# Side-chain replacements in a minibinder against a Uma2 family endonuclease

The target is a Uma2 family endonuclease from Phyllobacteriaceae, or possibly one domain of it. The site lies where a helical stretch meets several β-strands, and the binder is a 69-residue miniprotein.

Target sequence: MAVVTRPASMTAADFIVWAQQQGDRRFELENGEPLELSAEKARHALAKHATARALEDAIDRTGLDCRVFPDGMTVVVNEQTVRLPDAAVQCTPFDLDSTVLAEPIILVEIVSPSSAYRDENHKLAEYFTVPSVMHYLLVDPVGRRVVHFSRTGQPGRLDTRIVTEGTLTLAPPDIEIAVLDLFGDI

Starting binder: MPNDPNVDFGEYSDEELEEYKKAFPELKKLFDSLYGGNGKMPEKFEFTLTLEDIYAKIKFLFFILFGYK

Co-folded model of the target and the binder:
Amino acid sequence: MAVVTRPASMTAADFIVWAQQQGDRRFELENGEPLELSAEKARHALAKHATARALEDAIDRTGLDCRVFPDGMTVVVNEQTVRLPDAAVQCTPFDLDSTVLAEPIILVEIVSPSSAYRDENHKLAEYFTVPSVMHYLLVDPVGRRVVHFSRTGQPGRLDTRIVTEGTLTLAPPDIEIAVLDLFGDI
Amino acid sequence: MPNDPNVDFGEYSDEELEEYKKAFPELKKLFDSLYGGNGKMPEKFEFTLTLEDIYAKIKFLFFILFGYK
Repeated sequence: MAVVTRPASMTAADFIVWAQQQGDRRFELENGEPLELSAEKARHALAKHATARALEDAIDRTGLDCRVFPDGMTVVVNEQTVRLPDAAVQCTPFDLDSTVLAEPIILVEIVSPSSAYRDENHKLAEYFTVPSVMHYLLVDPVGRRVVHFSRTGQPGRLDTRIVTEGTLTLAPPDIEIAVLDLFGDI
Repeated sequence: MPNDPNVDFGEYSDEELEEYKKAFPELKKLFDSLYGGNGKMPEKFEFTLTLEDIYAKIKFLFFILFGYK
């Protein structure tokens, strides 16, 4: 009779190396367990691209020394949790050869049925443990709204806005985006 | 109910839903805006969260936005 034991939890450091060996399969690390990301629908892909472009255009208009990373960059939350946001912005220097984005200021997730509400409440708390994160945008192209969480001057408190049109100001780094640009309309 | 009868989240009984509405009156306002009357989302809706209370309030927020059928 074989003894079945649960494997040891994977650390973020081990995961980063391990994930590079998985070819084109994409994973996040949640509490030490690698979880493969679901197949992406066209609506999700279009909104993801539109949001990254809107952020890039806003940065270009301001001349800020920031860079938009469309998906594929990992964010280390803690020693057992690593996330793959749909887009990120970093305004500090970074290593071109790294798979990890160490100081994102803005993180973006596009809502999909497979990643929706059941998992997103954990990501909110997780992302704001990363000290550089000032803004988290949850973009819902089906509901046509953006949920904007922003760090305040009071530790442990987040300003929360739900917007459907007009502009959204992200300060810092002091950029402005049009909400209707984010949904991937064709 | 709104025009999405095929979304079944099943996280809250009717009694639990009313209990959470009482506990989070700003989220009740959001619920009523989305599902009361003509279903229009306000142009902007704002509130503050605390990370210490975040799981119950955020879980309910995401149920309102994505889970209510």

All structures and outcomes here are computed predictions, untested by experiment. Each mutant carries a replacement in the binder and is compared with the parent sequence, meaning the best design so far.

## E46I

Q: Binder strand residue E46 rests against target R161. Could E46I give the binder a tighter hold?

A: No, the predicted hold stays similar, and the parent sequence stays. I46 only grazes target T160 and R161, suggesting that a hydrophobic side chain finds little to cover here.

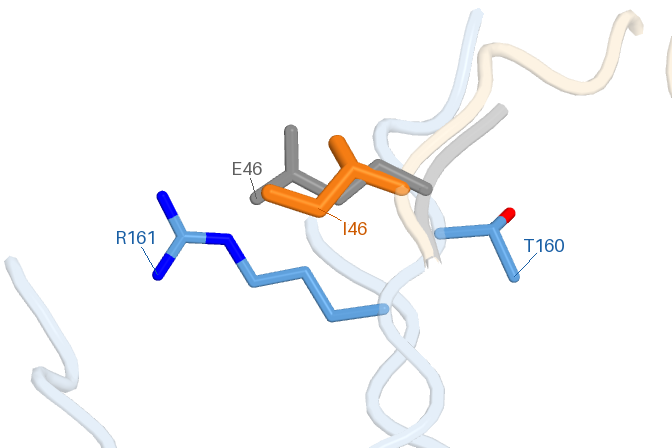
E46I beside target T160 and R161, with the old side chain gray, the new one orange and target residues blue. Throughout, dashed lines are the polar contacts of just the one model drawn; a bond that most other predictions lack is treated as absent in the text.

## F47Y

Q: Binder strand residue F47 lies against target T160, and their backbones share a hydrogen bond. Is F47Y affinity-enhancing, affinity-reducing or neutral?

A: Affinity-reducing, by prediction, so it is dropped. The mutant has no reliably modelled pose. The added hydroxyl may be unwelcome in nonpolar surroundings.

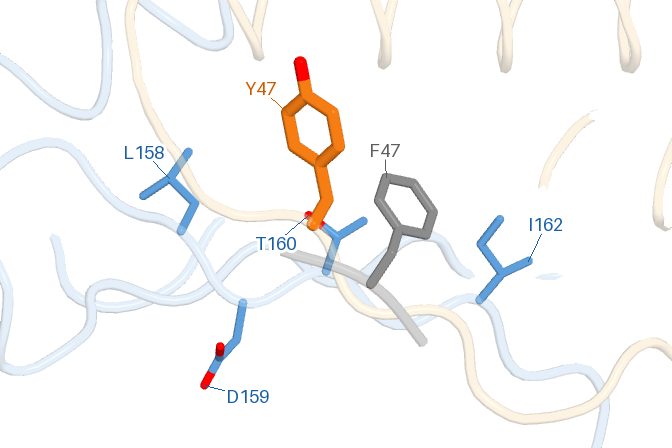
F47Y laid onto the parent's pose, near target L158, D159, T160 and I162.

## E43M

Q: Binder loop residue E43 forms a backbone hydrogen bond with target T164 and touches the like-charged target E165. Should you worry that E43M might wreck binding?

A: No, it is predicted to leave binding alone, and it is not kept. M43 retains both contacts without the charge, so the repulsion probably costs little.

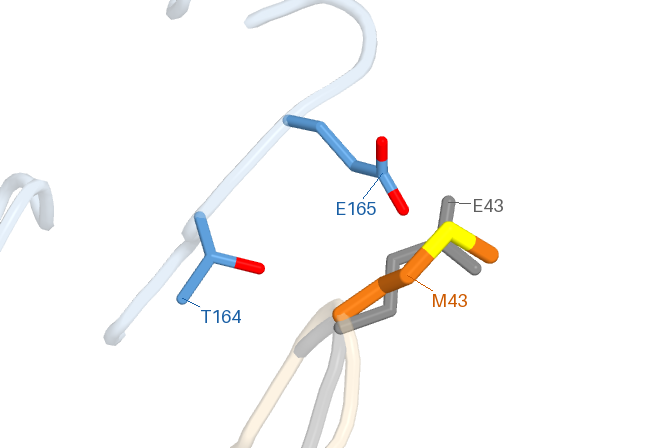
E43M beside target T164 and E165.

## M41I

Q: Binder loop residue M41 touches target I162 and T164. Would the M41I mutant outcompete the parent sequence?

A: Plausibly not; they are modelled as evenly matched, and M41 stays. I41 touches target R145 and I162, while binder E43 loses its backbone bond to target T164. The gains and losses may simply be minor.

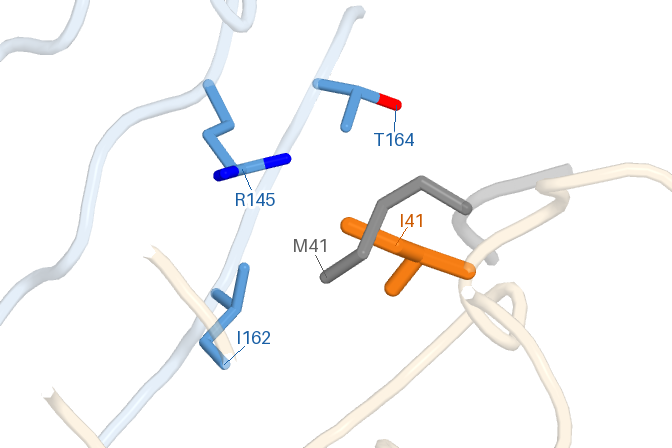
M41I with target R145, I162 and T164.

## F47D

Q: F47D puts aspartate in the binder's strand, where phenylalanine contacts target T160. Is this an improvement or a regression?

A: A large predicted regression, and it is discarded. No dependable pose emerges. Aspartate removes the ring, adds a charge and suits strands poorly, any of which could undermine the pairing.

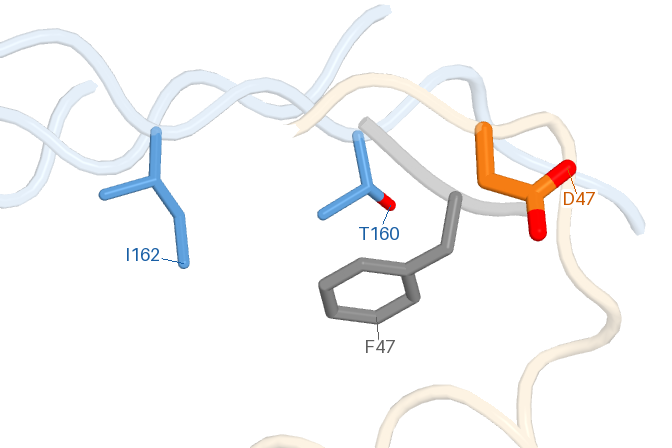
F47D near target T160 and I162.

## L65N

Q: L65, in the binder's third helix, touches target R145 and I162, and its backbone hydrogen-bonds to that arginine. What consequence does L65N have?

A: Predicted binding becomes much weaker, so leucine stays. The mutant cannot be placed with confidence. A polar amide probably substitutes poorly for leucine against the nonpolar target I162.

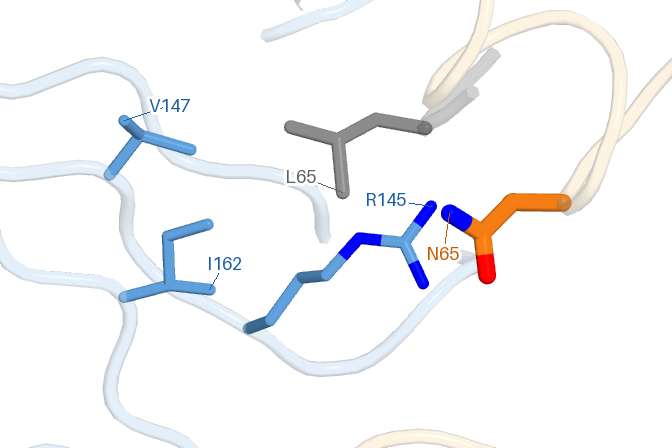
L65N laid onto the parent's pose, near target R145, V147 and I162.

## T50Q

Q: Binder strand residue T50 leans on target R157. Could T50Q tighten the hold?

A: No, the computed hold is similar, and T50 remains. Q50 still meets target R157, suggesting that either polar side chain serves. Elsewhere, binder Y55 gains a hydrogen bond to target N121, while binder I58 loses touch with target L124.

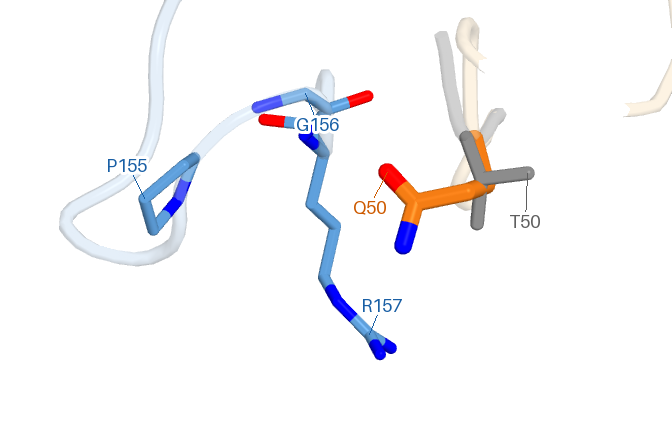
T50Q beside target P155, G156 and R157.

## F9R

Q: Binder loop residue F9 sits against target Y117. Would you classify F9R as affinity-enhancing, affinity-reducing or neutral?

A: Neutral in the prediction, and it is not adopted. R9 has no lasting target contact, but binder F63 now meets target Y117, and the backbone of binder D8 hydrogen-bonds to target R118. The original ring contact appears dispensable.

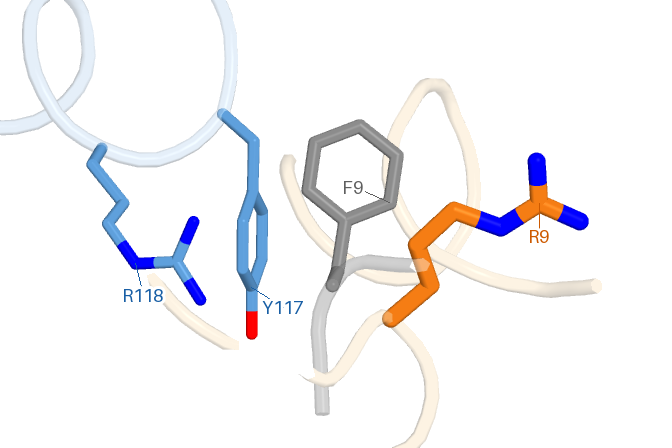
F9R with target Y117 and R118.

## E43L

Q: E43L replaces the binder glutamate next to target T164 and E165 with leucine. Is there cause to fear for binding?

A: No, modelled binding is about the same, and the parent sequence stands. Like methionine, leucine keeps the backbone bond to target T164 and the contact with target E165. Side-chain identity seems to matter little here.

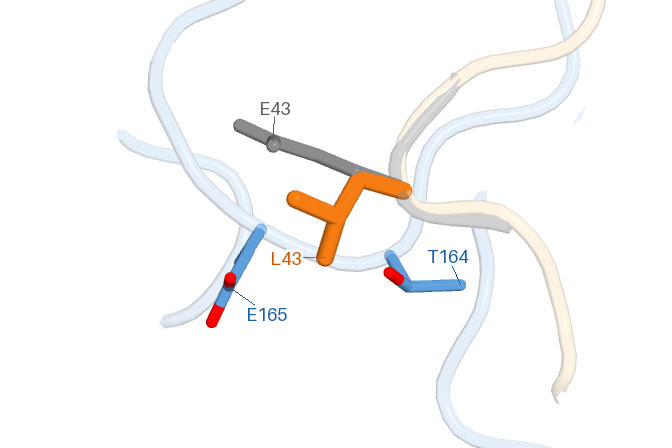
E43L beside target T164 and E165.

## E46Y

Q: E46Y places an aromatic ring where the binder's glutamate touches target R161. Would this mutant outcompete the parent sequence?

A: Plausibly not; the prediction has them level, so E46 stays. Y46 touches target R161 and D159 and hydrogen-bonds to the latter. That bond may merely replace bonds to water, at a position that also tolerates isoleucine.

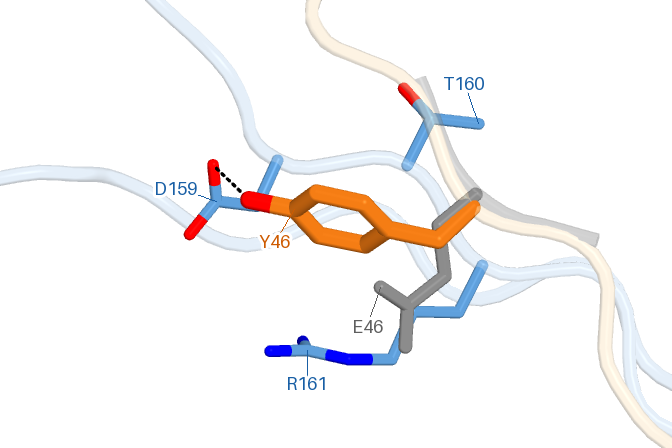
E46Y with target D159, T160 and R161.

## F47P

Q: Binder F47 pairs backbone to backbone with target T160. Does F47P mark an improvement or a regression?

A: A severe regression is predicted, and proline is rejected. No trustworthy pose is found. Proline lacks the backbone NH used in strand pairing, but since tyrosine and aspartate also lose, the nonpolar phenyl ring probably matters too.

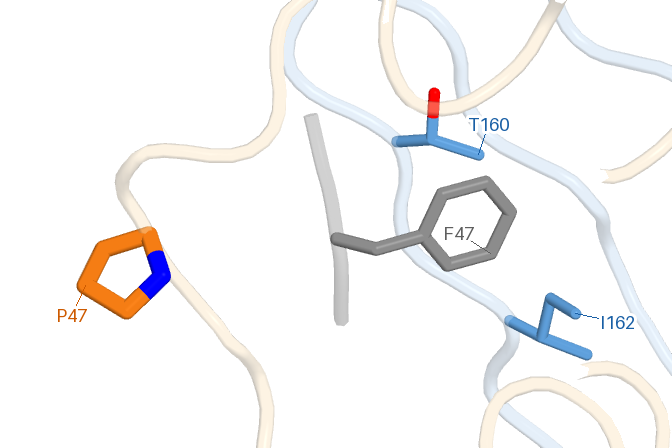
F47P laid onto the parent's pose, near target T160 and I162.

## L65H

Q: L65H puts histidine where the binder's leucine meets target R145 and I162. What does this do to binding?

A: Binding is expected to become far weaker, and the mutant is set aside. Its placement is uncertain. Histidine and asparagine differ in shape but are both polar, which points to a need for a hydrophobic side chain.

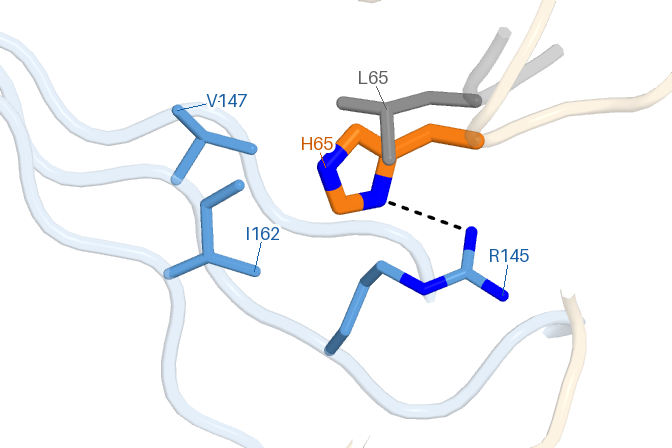
L65H near target R145, V147 and I162.

## G10E

Q: Binder loop residue G10 makes no consistent contact with the target. Could G10E give a tighter hold?

A: Yes, a tighter hold is predicted, and this mutant becomes the parent sequence. E10 makes no consistent contact either. Binder F66 gains a contact with target A116, but so it does in several neutral mutants, leaving the gain unexplained by contacts. Replacing flexible glycine might steady the loop.

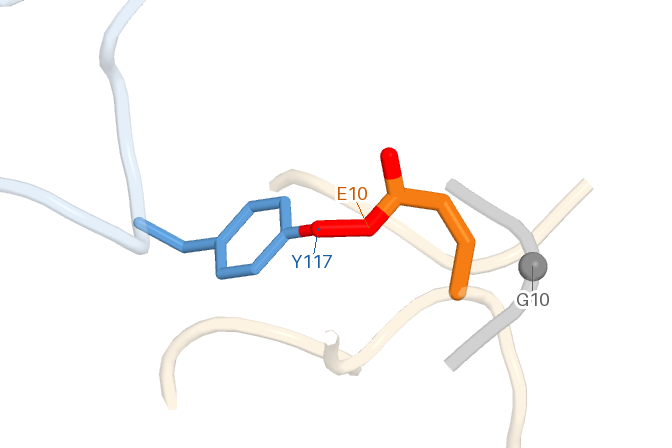
G10E shown with target Y117.

## D53I

Q: In the G10E parent sequence, D53 sits in the loop after the binder's strand, with no stable target contact. Is D53I affinity-enhancing, affinity-reducing or neutral?

A: Strongly affinity-enhancing, by prediction, making G10E+D53I the parent sequence. I53 nestles against target A125, G156 and L158 and forms a backbone hydrogen bond with that glycine.

The pose also shifts, sliding the strand pairing by two residues. Binder F45, F47, L49 and L51 now pair with target T164, I162, T160 and L158, respectively. Isoleucine probably suits the nonpolar patch at target A125 and L158 better than a charged aspartate does, favoring this alignment.

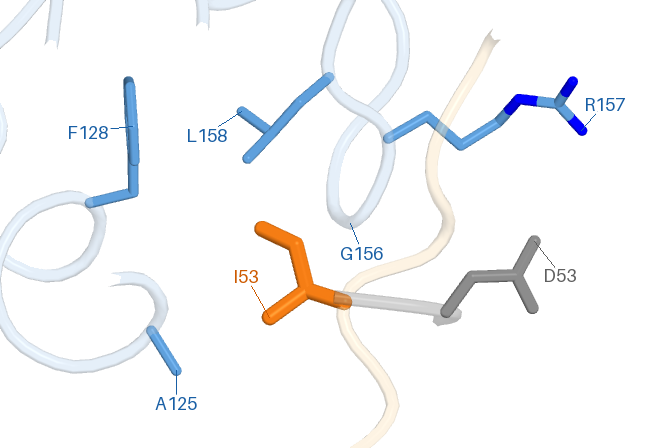
D53I with the old binder laid onto the new pose, near target A125, F128, G156, R157 and L158.

## F62R

Q: F62, in the binder's third helix, contacts target Y117, E120, N121, L124, L138 and F149. Should you worry that F62R might wreck binding?

A: Yes, binding is predicted to worsen greatly, so F62 is retained. The mutant has no convincing pose. Arginine would probably bury its charge among the target's leucines and aromatic rings, a cost that nearby target E120 apparently cannot offset.

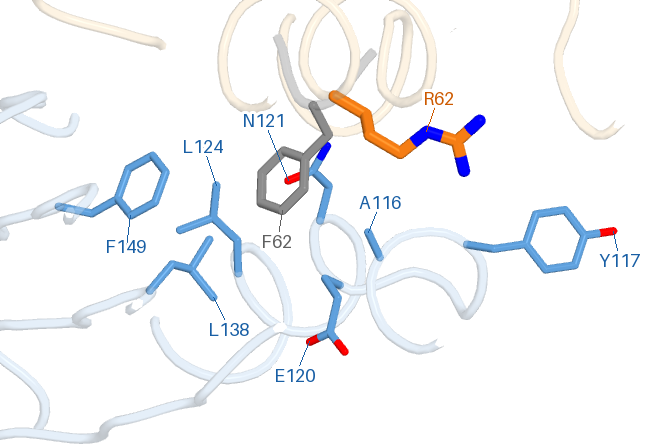
F62R among target A116, Y117, E120, N121, L124, L138 and F149.

## M41I on G10E+D53I

Q: Binder M41 now touches only target R145. Would the M41I mutant outcompete this parent sequence?

A: Plausibly not; their predicted binding is on par, and methionine remains. I41 makes no persistent target contact, suggesting that this position contributes little in either pose.

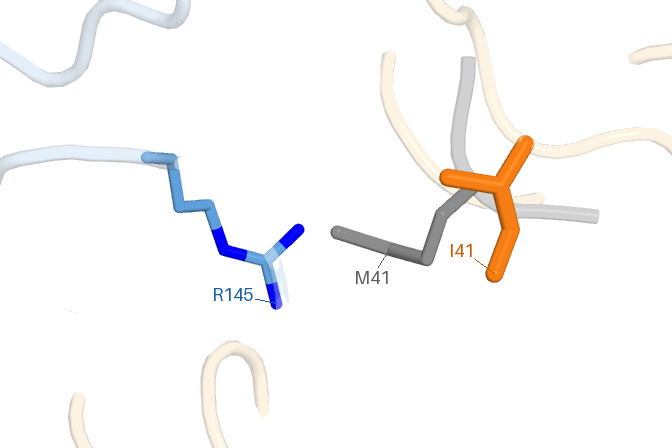
M41I shown with target R145.

## The resulting design

The best design overall is G10E+D53I, predicted to bind far better than the starting binder, with a confidently modelled interface.

Final binder: MPNDPNVDFEEYSDEELEEYKKAFPELKKLFDSLYGGNGKMPEKFEFTLTLEIIYAKIKFLFFILFGYK

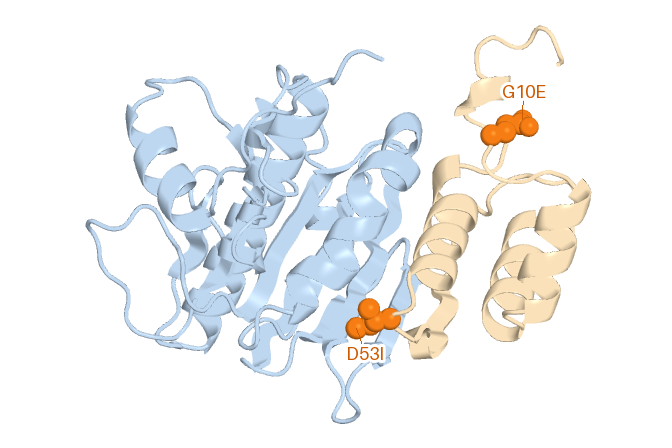
The whole final complex, with the target pale blue, the binder pale orange and the side chains introduced by G10E+D53I as orange spheres.

## What this target wants from a binder

The predictions favor an extended binder segment whose backbone pairs along target G156 to T164, through binder F45, F47, L49, L51 and I53. Hydrophobic isoleucine at position 53, against target A125 and L158, brings the largest predicted gain. Binder K44, E46 and E52 form salt bridges with target E165, R161 and R157, respectively, though no mutant tests these in the final pose.

They also favor a nonpolar face on the binder's third helix, with phenylalanine at 62 against target L124, L138 and F149, and leucine at 65 against target V147 and I162. Binder I58, L61 and F66 complete that face but are never varied. Away from the interface, glutamate is preferred to glycine at binder position 10, for uncertain reasons.

The replacements to avoid, according to the predictions, are arginine at binder position 62, polar residues at 65, and tyrosine, aspartate or proline at 47, with the last two positions probed only before the pose shift. Binder positions 9, 41, 43, 46 and 50 tolerate the replacements tried but show no predicted benefit from them.